Student: The target is a putative NAD(P)H nitroreductase from Bacteroidota: MSDIGTNQAQKAADVTVIEEIIKNRRTVKPQAYNGKIIDPASIDQLIQAANWAPTHGLTEPWRFIIFEGAGIQRFCQDHAELYKANTEPDRFMQASYDKLKNQGNQASHIIAVFSKRGPKANITELEEICATAAAVQNILLTATAMGIANFWSTGGQTLKPAMQKYFQLKEADQMIGLIYLGYTDEPAPTGRRITPLEEKVMWYRR

The starting minibinder has 82 residues: MLKIKLSGKNLTKGQKADEIYEFIQKLKQEKKADEAVEALKALKAIDMDDDDVVAEYIDELEDFVDDPEEIEKYLLKELGFQ

Here is the predicted structure of the unmutated complex.
Amino acid sequence: MSDIGTNQAQKAADVTVIEEIIKNRRTVKPQAYNGKIIDPASIDQLIQAANWAPTHGLTEPWRFIIFEGAGIQRFCQDHAELYKANTEPDRFMQASYDKLKNQGNQASHIIAVFSKRGPKANITELEEICATAAAVQNILLTATAMGIANFWSTGGQTLKPAMQKYFQLKEADQMIGLIYLGYTDEPAPTGRRITPLEEKVMWYRR
Amino acid sequence: MLKIKLSGKNLTKGQKADEIYEFIQKLKQEKKADEAVEALKALKAIDMDDDDVVAEYIDELEDFVDDPEEIEKYLLKELGFQ
């Protein structure tokens, strides 16, 4: 019988390609984007990749709201106003307001991502949040492979009640982030990890 | 201790934090990383060391500080991060 001894559904692909994409994925903040617009077919590919995230019980909890064109500036203005409306006047920072207002100025798209709580009580909220985060990671890796700069933002009001109300989310739904997408003319930053990998791994081998 | 000269006496906490932020940006441009890390302590003195504000300042410092362990020490010990 053949050396593969296994069904073909489990054959190894060329792991070098996926390893390079994973290792090279870097946050690129929208201030470094150049304003070029991503082709709509490429956005569709990102959403398709997200839709293949693993999902216990097939609850498929990820939901996407995509801003483009003038919608980006409208959203960033609204985000800055949410910050202002939900910050005590004595603690208001103009720098924070201006950053939120202008953060999308050079971005091609913003994808707001939330986890929608499913109907199956035996599938936990945590599992659905994790599945949605896995869907986001698929977006980031696919964007990286396509040469699209990306930034998963959780700053400003993103994870706060004001943003959940803005998107009319139900109580059990959870904002996961704002994904900024665009192009940059600058080289990607060098990546690093601080904690040695072996400190994050424990083996039980007898 | 690093001292930051504020522009006026009747500033709100947020306005003080804006001036500290601008000062940190200036130190960043001048590549004075140790002083910029010390300037984060000014946020605590004006009661503006909320997690969101500190995270924004950490993002601004992370790429120019020569010793990232100093940022982690600050987070673990002074600001109450894990």
């Amino acid at each position: 019988m053949s050396d593969i001894g296994t069904n073909q559904a489990q054959k190894a692909a060329d792991v070098t390609v996926i390893e390079e994409i994973i290792k090279n994925r870097r946050t690129v903040k929208p201030q470094a984007y150049n304003g070029k617009i991503i082709d709509p077919a490429s956005i569709d590919q990102l959403i398709q990749a997200a839709n293949w995230a693993p999902t216990h019980g097939l609850t498929e909890p990820w939901r996407f709201i995509i801003f483009e064109g003038a919608g980006i500036q409208r959203f960033c203005q609204d985000h800055a106003e949410l910050y202002k409306a939900n910050t005590e006047p004595d603690r208001f920072m103009q720098a924070s307001y201006d950053k939120l207002k202008n953060q999308g100025n050079q971005a091609s798209h913003i994808i707001a991502v939330f986890s929608k709580r499913g109907p199956k009580a035996n599938i936990t909220e945590l599992e659905e949040i994790c599945a949605t985060a896995a869907a986001v990671q698929n977006i980031l890796l696919t964007a990286t492979a396509m040469g699209i700069a990306n930034f998963w933002s959780t700053g400003g009001q993103t994870l706060k009640p004001a943003m959940q109300k803005y998107f009319q989310l139900k109580e059990a739904d959870q904002m996961i982030g704002l994904i900024y997408l665009g192009y940059t003319d600058e080289p990607a930053p060098t990546g690093r990890r601080i904690t040695p990998l072996e400190e994050k791994v424990m083996w039980y081998r007898r | 201790m690093l001292k930051i000269k504020l522009s006026g006496k009747n500033l709100t906490k947020g306005q003080k934090a804006d001036e500290i932020y601008e000062f940190i940006q200036k130190l960043k441009q001048e590549k004075k990383a140790d002083e910029a890390v010390e300037a984060l302590k000014a946020l605590k003195a004006i009661d503006m060391d909320d997690d969101d504000v500190v995270a924004e300042y950490i993002d601004e410092l992370e790429d120019f500080v020569d010793d990232p362990e100093e940022i982690e020490k600050y987070l673990l010990k002074e600001l109450g991060f894990q």

Where do they meet?

Tutor: Mainly along the target's Asp90 to Lys99, where greasy Met93 lies among polar and charged neighbours, with target Lys160 nearby. All structures and binding effects here are predictions, so experiments might disagree. Residues belong to the binder unless I assign them to the target.

Student: What does p.Tyr57Phe do?

Tutor: It is predicted to strengthen binding and becomes the running best. Either ring, on helix 3, rests against target Met93. Dropping the hydroxyl probably suits that nonpolar neighbour.

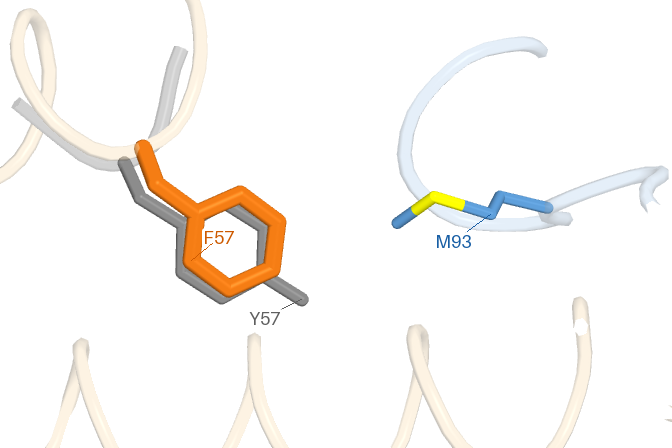
The p.Tyr57Phe change beside target Met93, with the old side chain gray, the new one orange and the target blue. Throughout, dashed lines are the polar contacts of just the one model drawn; the text counts only contacts that most of the models share.

Student: And adding p.Ala33Ser with p.Asp49Leu?

Tutor: The pair is predicted to strengthen binding, so both stay. Neither loop position holds a target contact before or after, but Asp59 gains salt bridges to target Lys29 and Lys99. The effect may be indirect, and neither change can be credited alone.

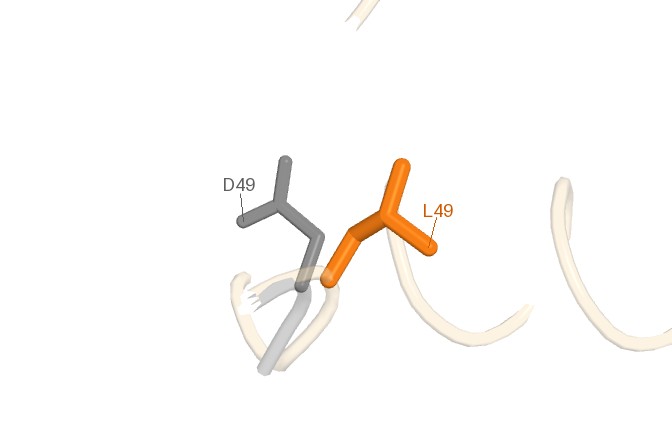
A close-up of p.Asp49Leu.

Student: What about p.Asp47Trp with p.Glu56Gln?

Tutor: This variant is predicted to weaken binding greatly. Loop residue 47 trades its backbone hydrogen bond to target Arg91 for contact with target Met93, while Met48 loses both partners. On helix 3, neutral Gln56 hydrogen-bonds to target Ser96 and touches target Lys99, which loses its salt bridges to Glu56 and Asp59. Added bulk, lost charge or both could be responsible.

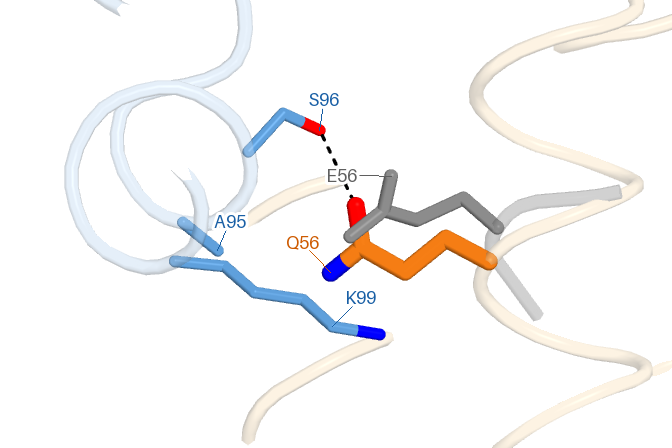
The p.Glu56Gln change with target Ala95, Ser96 and Lys99.

Student: How do p.Asp18Glu and p.Met48Leu fare?

Tutor: Together they are predicted to weaken binding sharply. Asp18, on helix 1, normally lies against target Met93 and Gln94 and hydrogen-bonds to the backbone of target Gln94 and Ala95. Glutamate may be too long for that, or branched leucine may fit the loop poorly, but the variant cannot be placed reliably enough to tell.

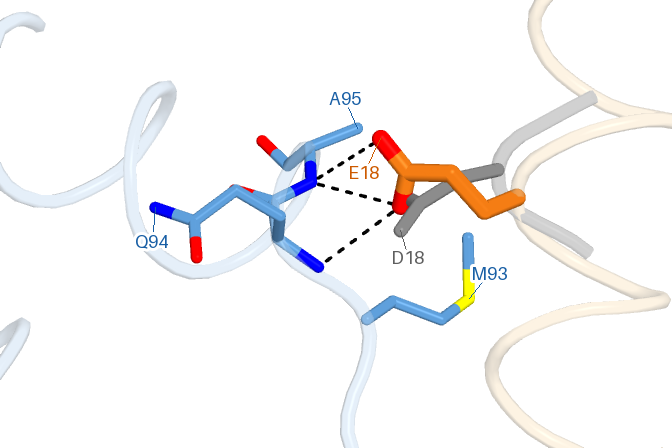
The p.Asp18Glu change with target Met93, Gln94 and Ala95.

Student: And p.Asp18Gln alone?

Tutor: It too is predicted to weaken binding greatly. Glutamine keeps the hydrogen bonds but loses contact with target Met93, and Asp63 loses a salt bridge to target Lys29. A short, charged side chain seems to suit this stretch of backbone better.

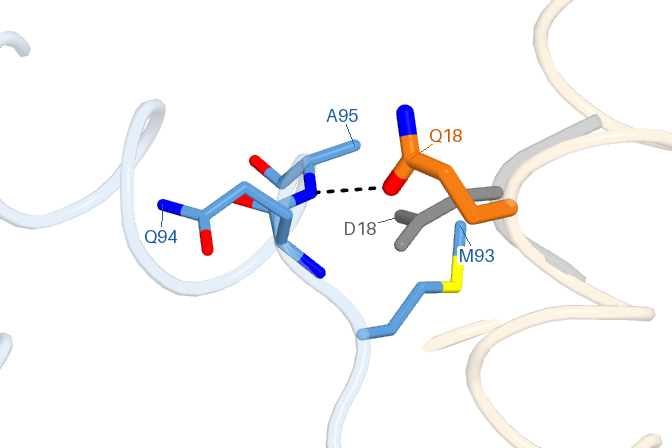
Target Met93, Gln94 and Ala95 around p.Asp18Gln.

Student: What happens with p.Lys13Tyr?

Tutor: Binding is predicted to weaken markedly. This helix 1 position keeps its backbone hydrogen bond to target Asp90, and tyrosine leans on target Arg91, removing a like-charge pairing. Yet Asp47 loses its bond to that arginine, and Met48 leaves target Met93. Perhaps the ring disturbs the neighbouring loop.

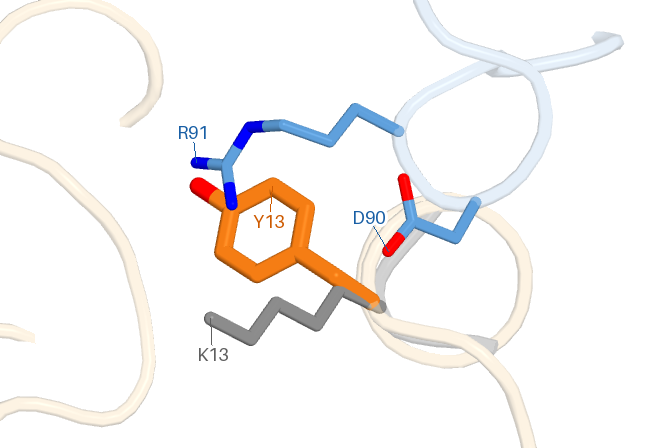
The p.Lys13Tyr change with target Asp90 and Arg91.

Student: Suppose we combine p.Leu6Phe, p.Glu56Met and p.Ile58Val?

Tutor: That is predicted to strengthen binding, and all three join the running best. Residue 56 gives up its salt bridge to lie against target Met93, Ser96 and Lys99. Val53 also meets target Met93, although Asp63 loses target Lys29. Flexible, nonpolar methionine plausibly extends the greasy patch. Residues 6 and 58 have no lasting target contact, but could contribute through the fold.

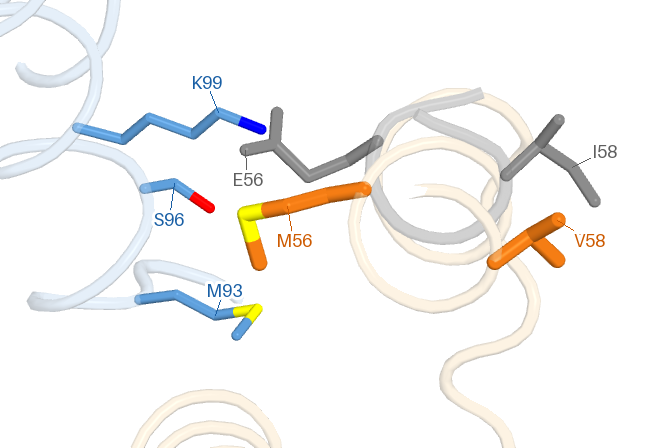
The p.Glu56Met and p.Ile58Val changes with target Met93, Ser96 and Lys99.

Student: What of p.Thr12Ser with p.Asp18Lys?

Tutor: They are predicted to weaken binding severely, leaving no trustworthy bound arrangement. Serine removes a methyl group from the loop residue touching target Asp90, while lysine lengthens residue 18 and reverses its charge. Earlier variants make lysine the likelier cause.

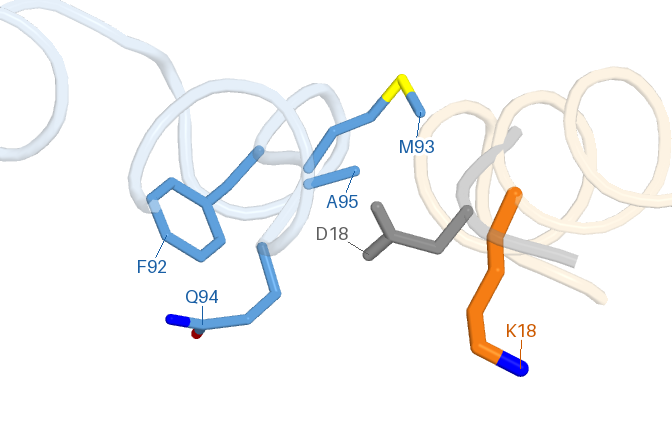
The p.Asp18Lys change with target Phe92 through Ala95.

Student: And p.Asp18Arg by itself?

Tutor: Arginine is predicted to weaken binding drastically, and the binder's placement is again uncertain. A long cation probably cannot replace a small acceptor of backbone hydrogen bonds.

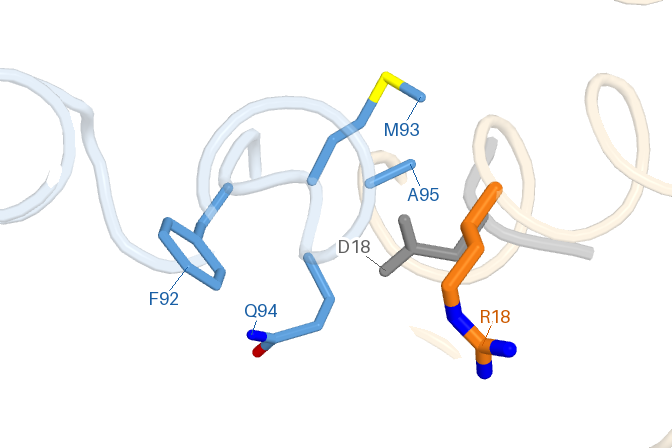
Target Phe92 through Ala95 around p.Asp18Arg.

Student: How does p.Asp18Gln behave on the current running best?

Tutor: It is still predicted to weaken binding, though less than before. The hydrogen bonds survive, but packing shifts from target Met93 and Gln94 to target Ala95. Those bonds alone are apparently not enough, and Asp18 stays.

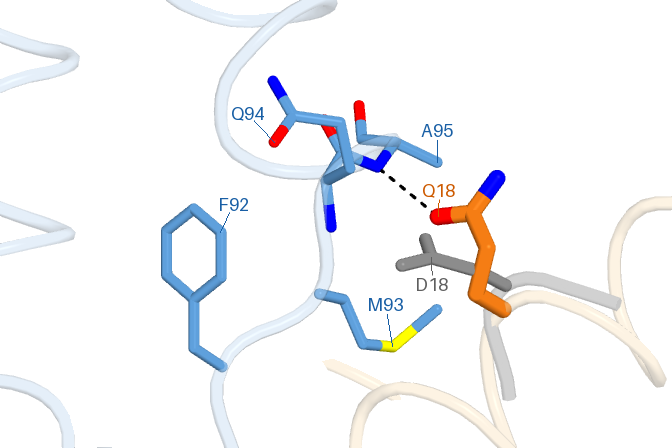
The p.Asp18Gln change with target Phe92 through Ala95.

Student: What do p.Gly14Ala and p.Asp52Ser do?

Tutor: This pair is predicted to weaken binding greatly. Residue 14, on helix 1, loses its backbone hydrogen bond to target Asp90 and touches target Arg91 instead. Thr12 and Lys13 also let go of that aspartate, suggesting there is little room for a methyl group. On helix 3, serine forfeits the salt bridge to target Lys160, so either change may matter.

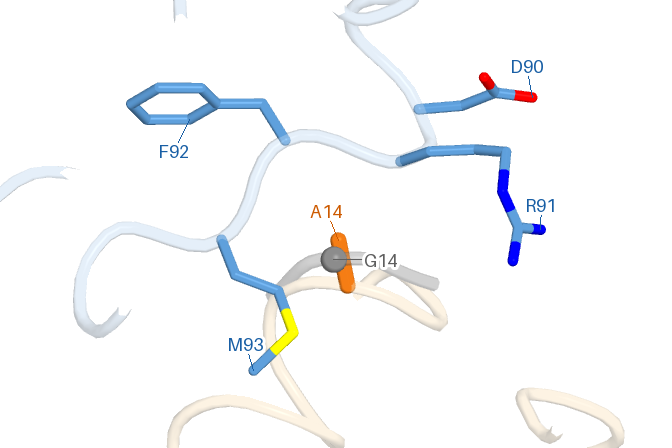
The p.Gly14Ala change with target Asp90 through Met93.

Student: And p.Asp50Asn with p.Phe57Ala?

Tutor: Binding is predicted to weaken substantially. Loop residue 50 goes from a salt bridge with target Arg91 to merely grazing it. Without the ring, residue 57 no longer reaches target Met93, and Met56 shifts from there to target Ala95. Both charge pairing and nonpolar cover suffer, and their shares cannot be separated.

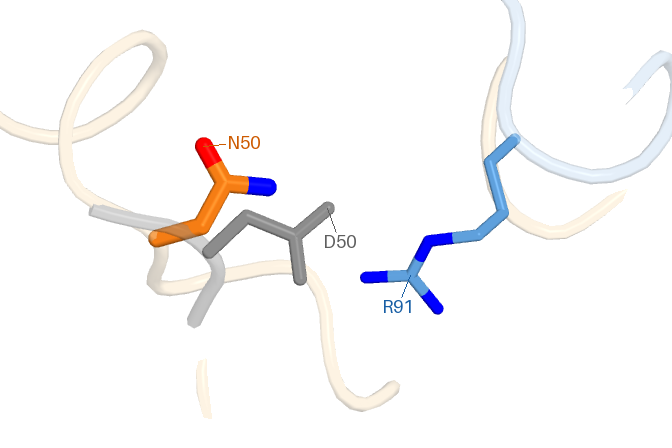
The p.Asp50Asn change beside target Arg91.

Student: What does p.Met48Glu bring?

Tutor: It is predicted to weaken binding. Glutamate gains a salt bridge and a backbone hydrogen bond to target Arg91 but abandons target Met93. Asp47 loses its own bond to the arginine, and Met56 leaves target Lys99. The new charge pair seemingly fails to repay those losses.

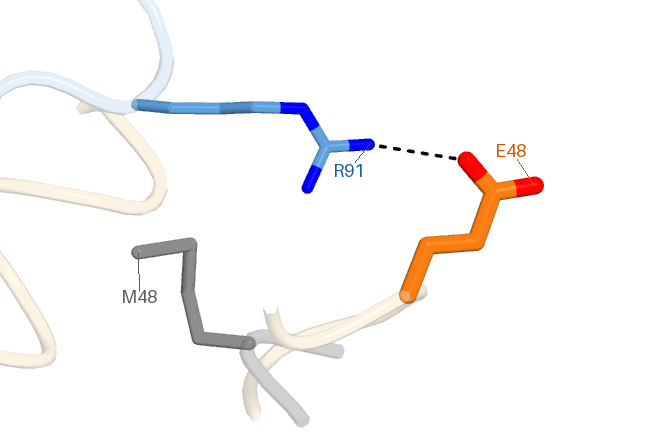
The p.Met48Glu change beside target Arg91, with the old binder overlaid on the new pose.

Student: How about p.Gln15Phe, p.Asp47Glu and p.Glu72Met?

Tutor: The trio is predicted to weaken binding greatly, with no dependable pose. Beforehand, Gln15 on helix 1 only brushes target Phe92, Asp47 bonds to target Arg91, and Glu72 on helix 4 has no regular target partner. These contacts don't explain the result.

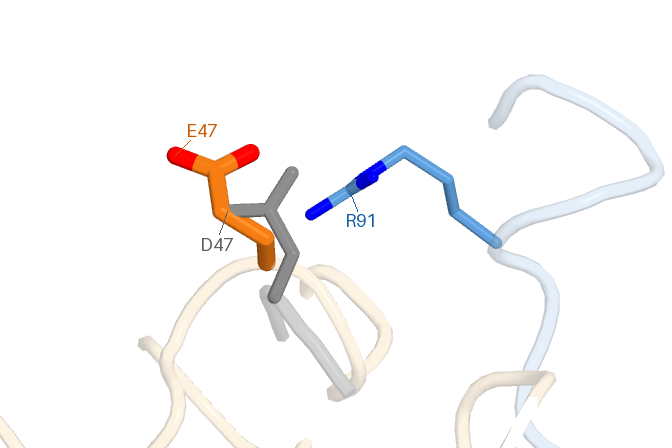
The p.Asp47Glu change beside target Arg91, with the variant overlaid on the earlier pose.

Student: And p.Asp47Arg?

Tutor: It is predicted to leave binding about the same and is not kept. The hydrogen bond to target Arg91 survives the charge reversal, presumably because it uses the binder's backbone. Met56 trades target Met93 for target Ala95, while Asp59 and Asp63 gain bonds to target Lys29, perhaps compensating.

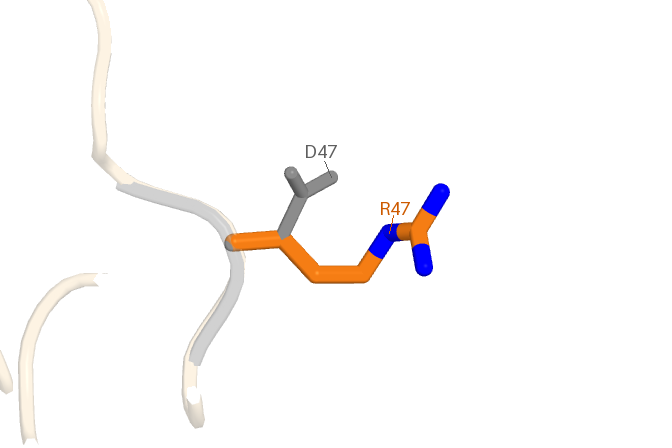
A close-up of p.Asp47Arg.

Student: Which design comes out best overall?

Tutor: The one carrying p.Leu6Phe, p.Ala33Ser, p.Asp49Leu, p.Glu56Met, p.Tyr57Phe and p.Ile58Val, predicted to bind far more strongly than the start, with a confidently modelled interface: MLKIKFSGKNLTKGQKADEIYEFIQKLKQEKKSDEAVEALKALKAIDMLDDDVVAMFVDELEDFVDDPEEIEKYLLKELGFQ

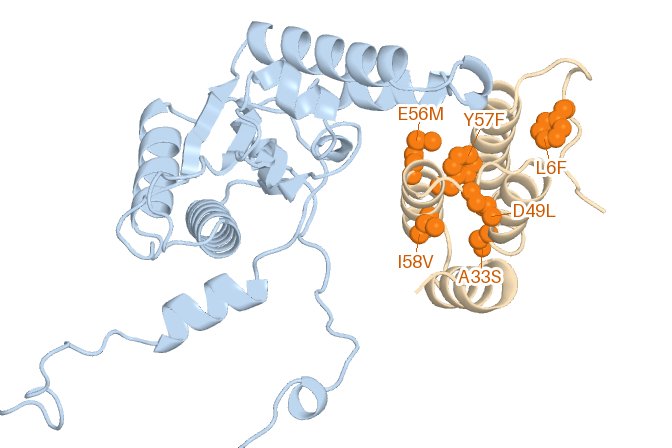
The whole final complex, with the target pale blue, the binder pale orange and the changed side chains as orange spheres.

Student: So what does this target want from a binder?

Tutor: The predictions favor nonpolar side chains around target Met93, supplied by Ala17, Met48, Val53, Met56 and Phe57. They favor aspartate at 18 against the backbone of target Gln94 and Ala95, and a close backbone approach by Lys13 and Gly14 to target Asp90. Acids answer the surrounding positive charges: Asp50 for target Arg91, Asp52 for target Lys160, and Asp59 for target Lys29 and Lys99.

They disfavor longer residues at 18, tyrosine at 13 and glutamate at 48. On the less certain evidence of combined changes, they also argue against enlarging Gly14, putting tryptophan at 47, shrinking Phe57, or neutralizing Asp50 or Asp52.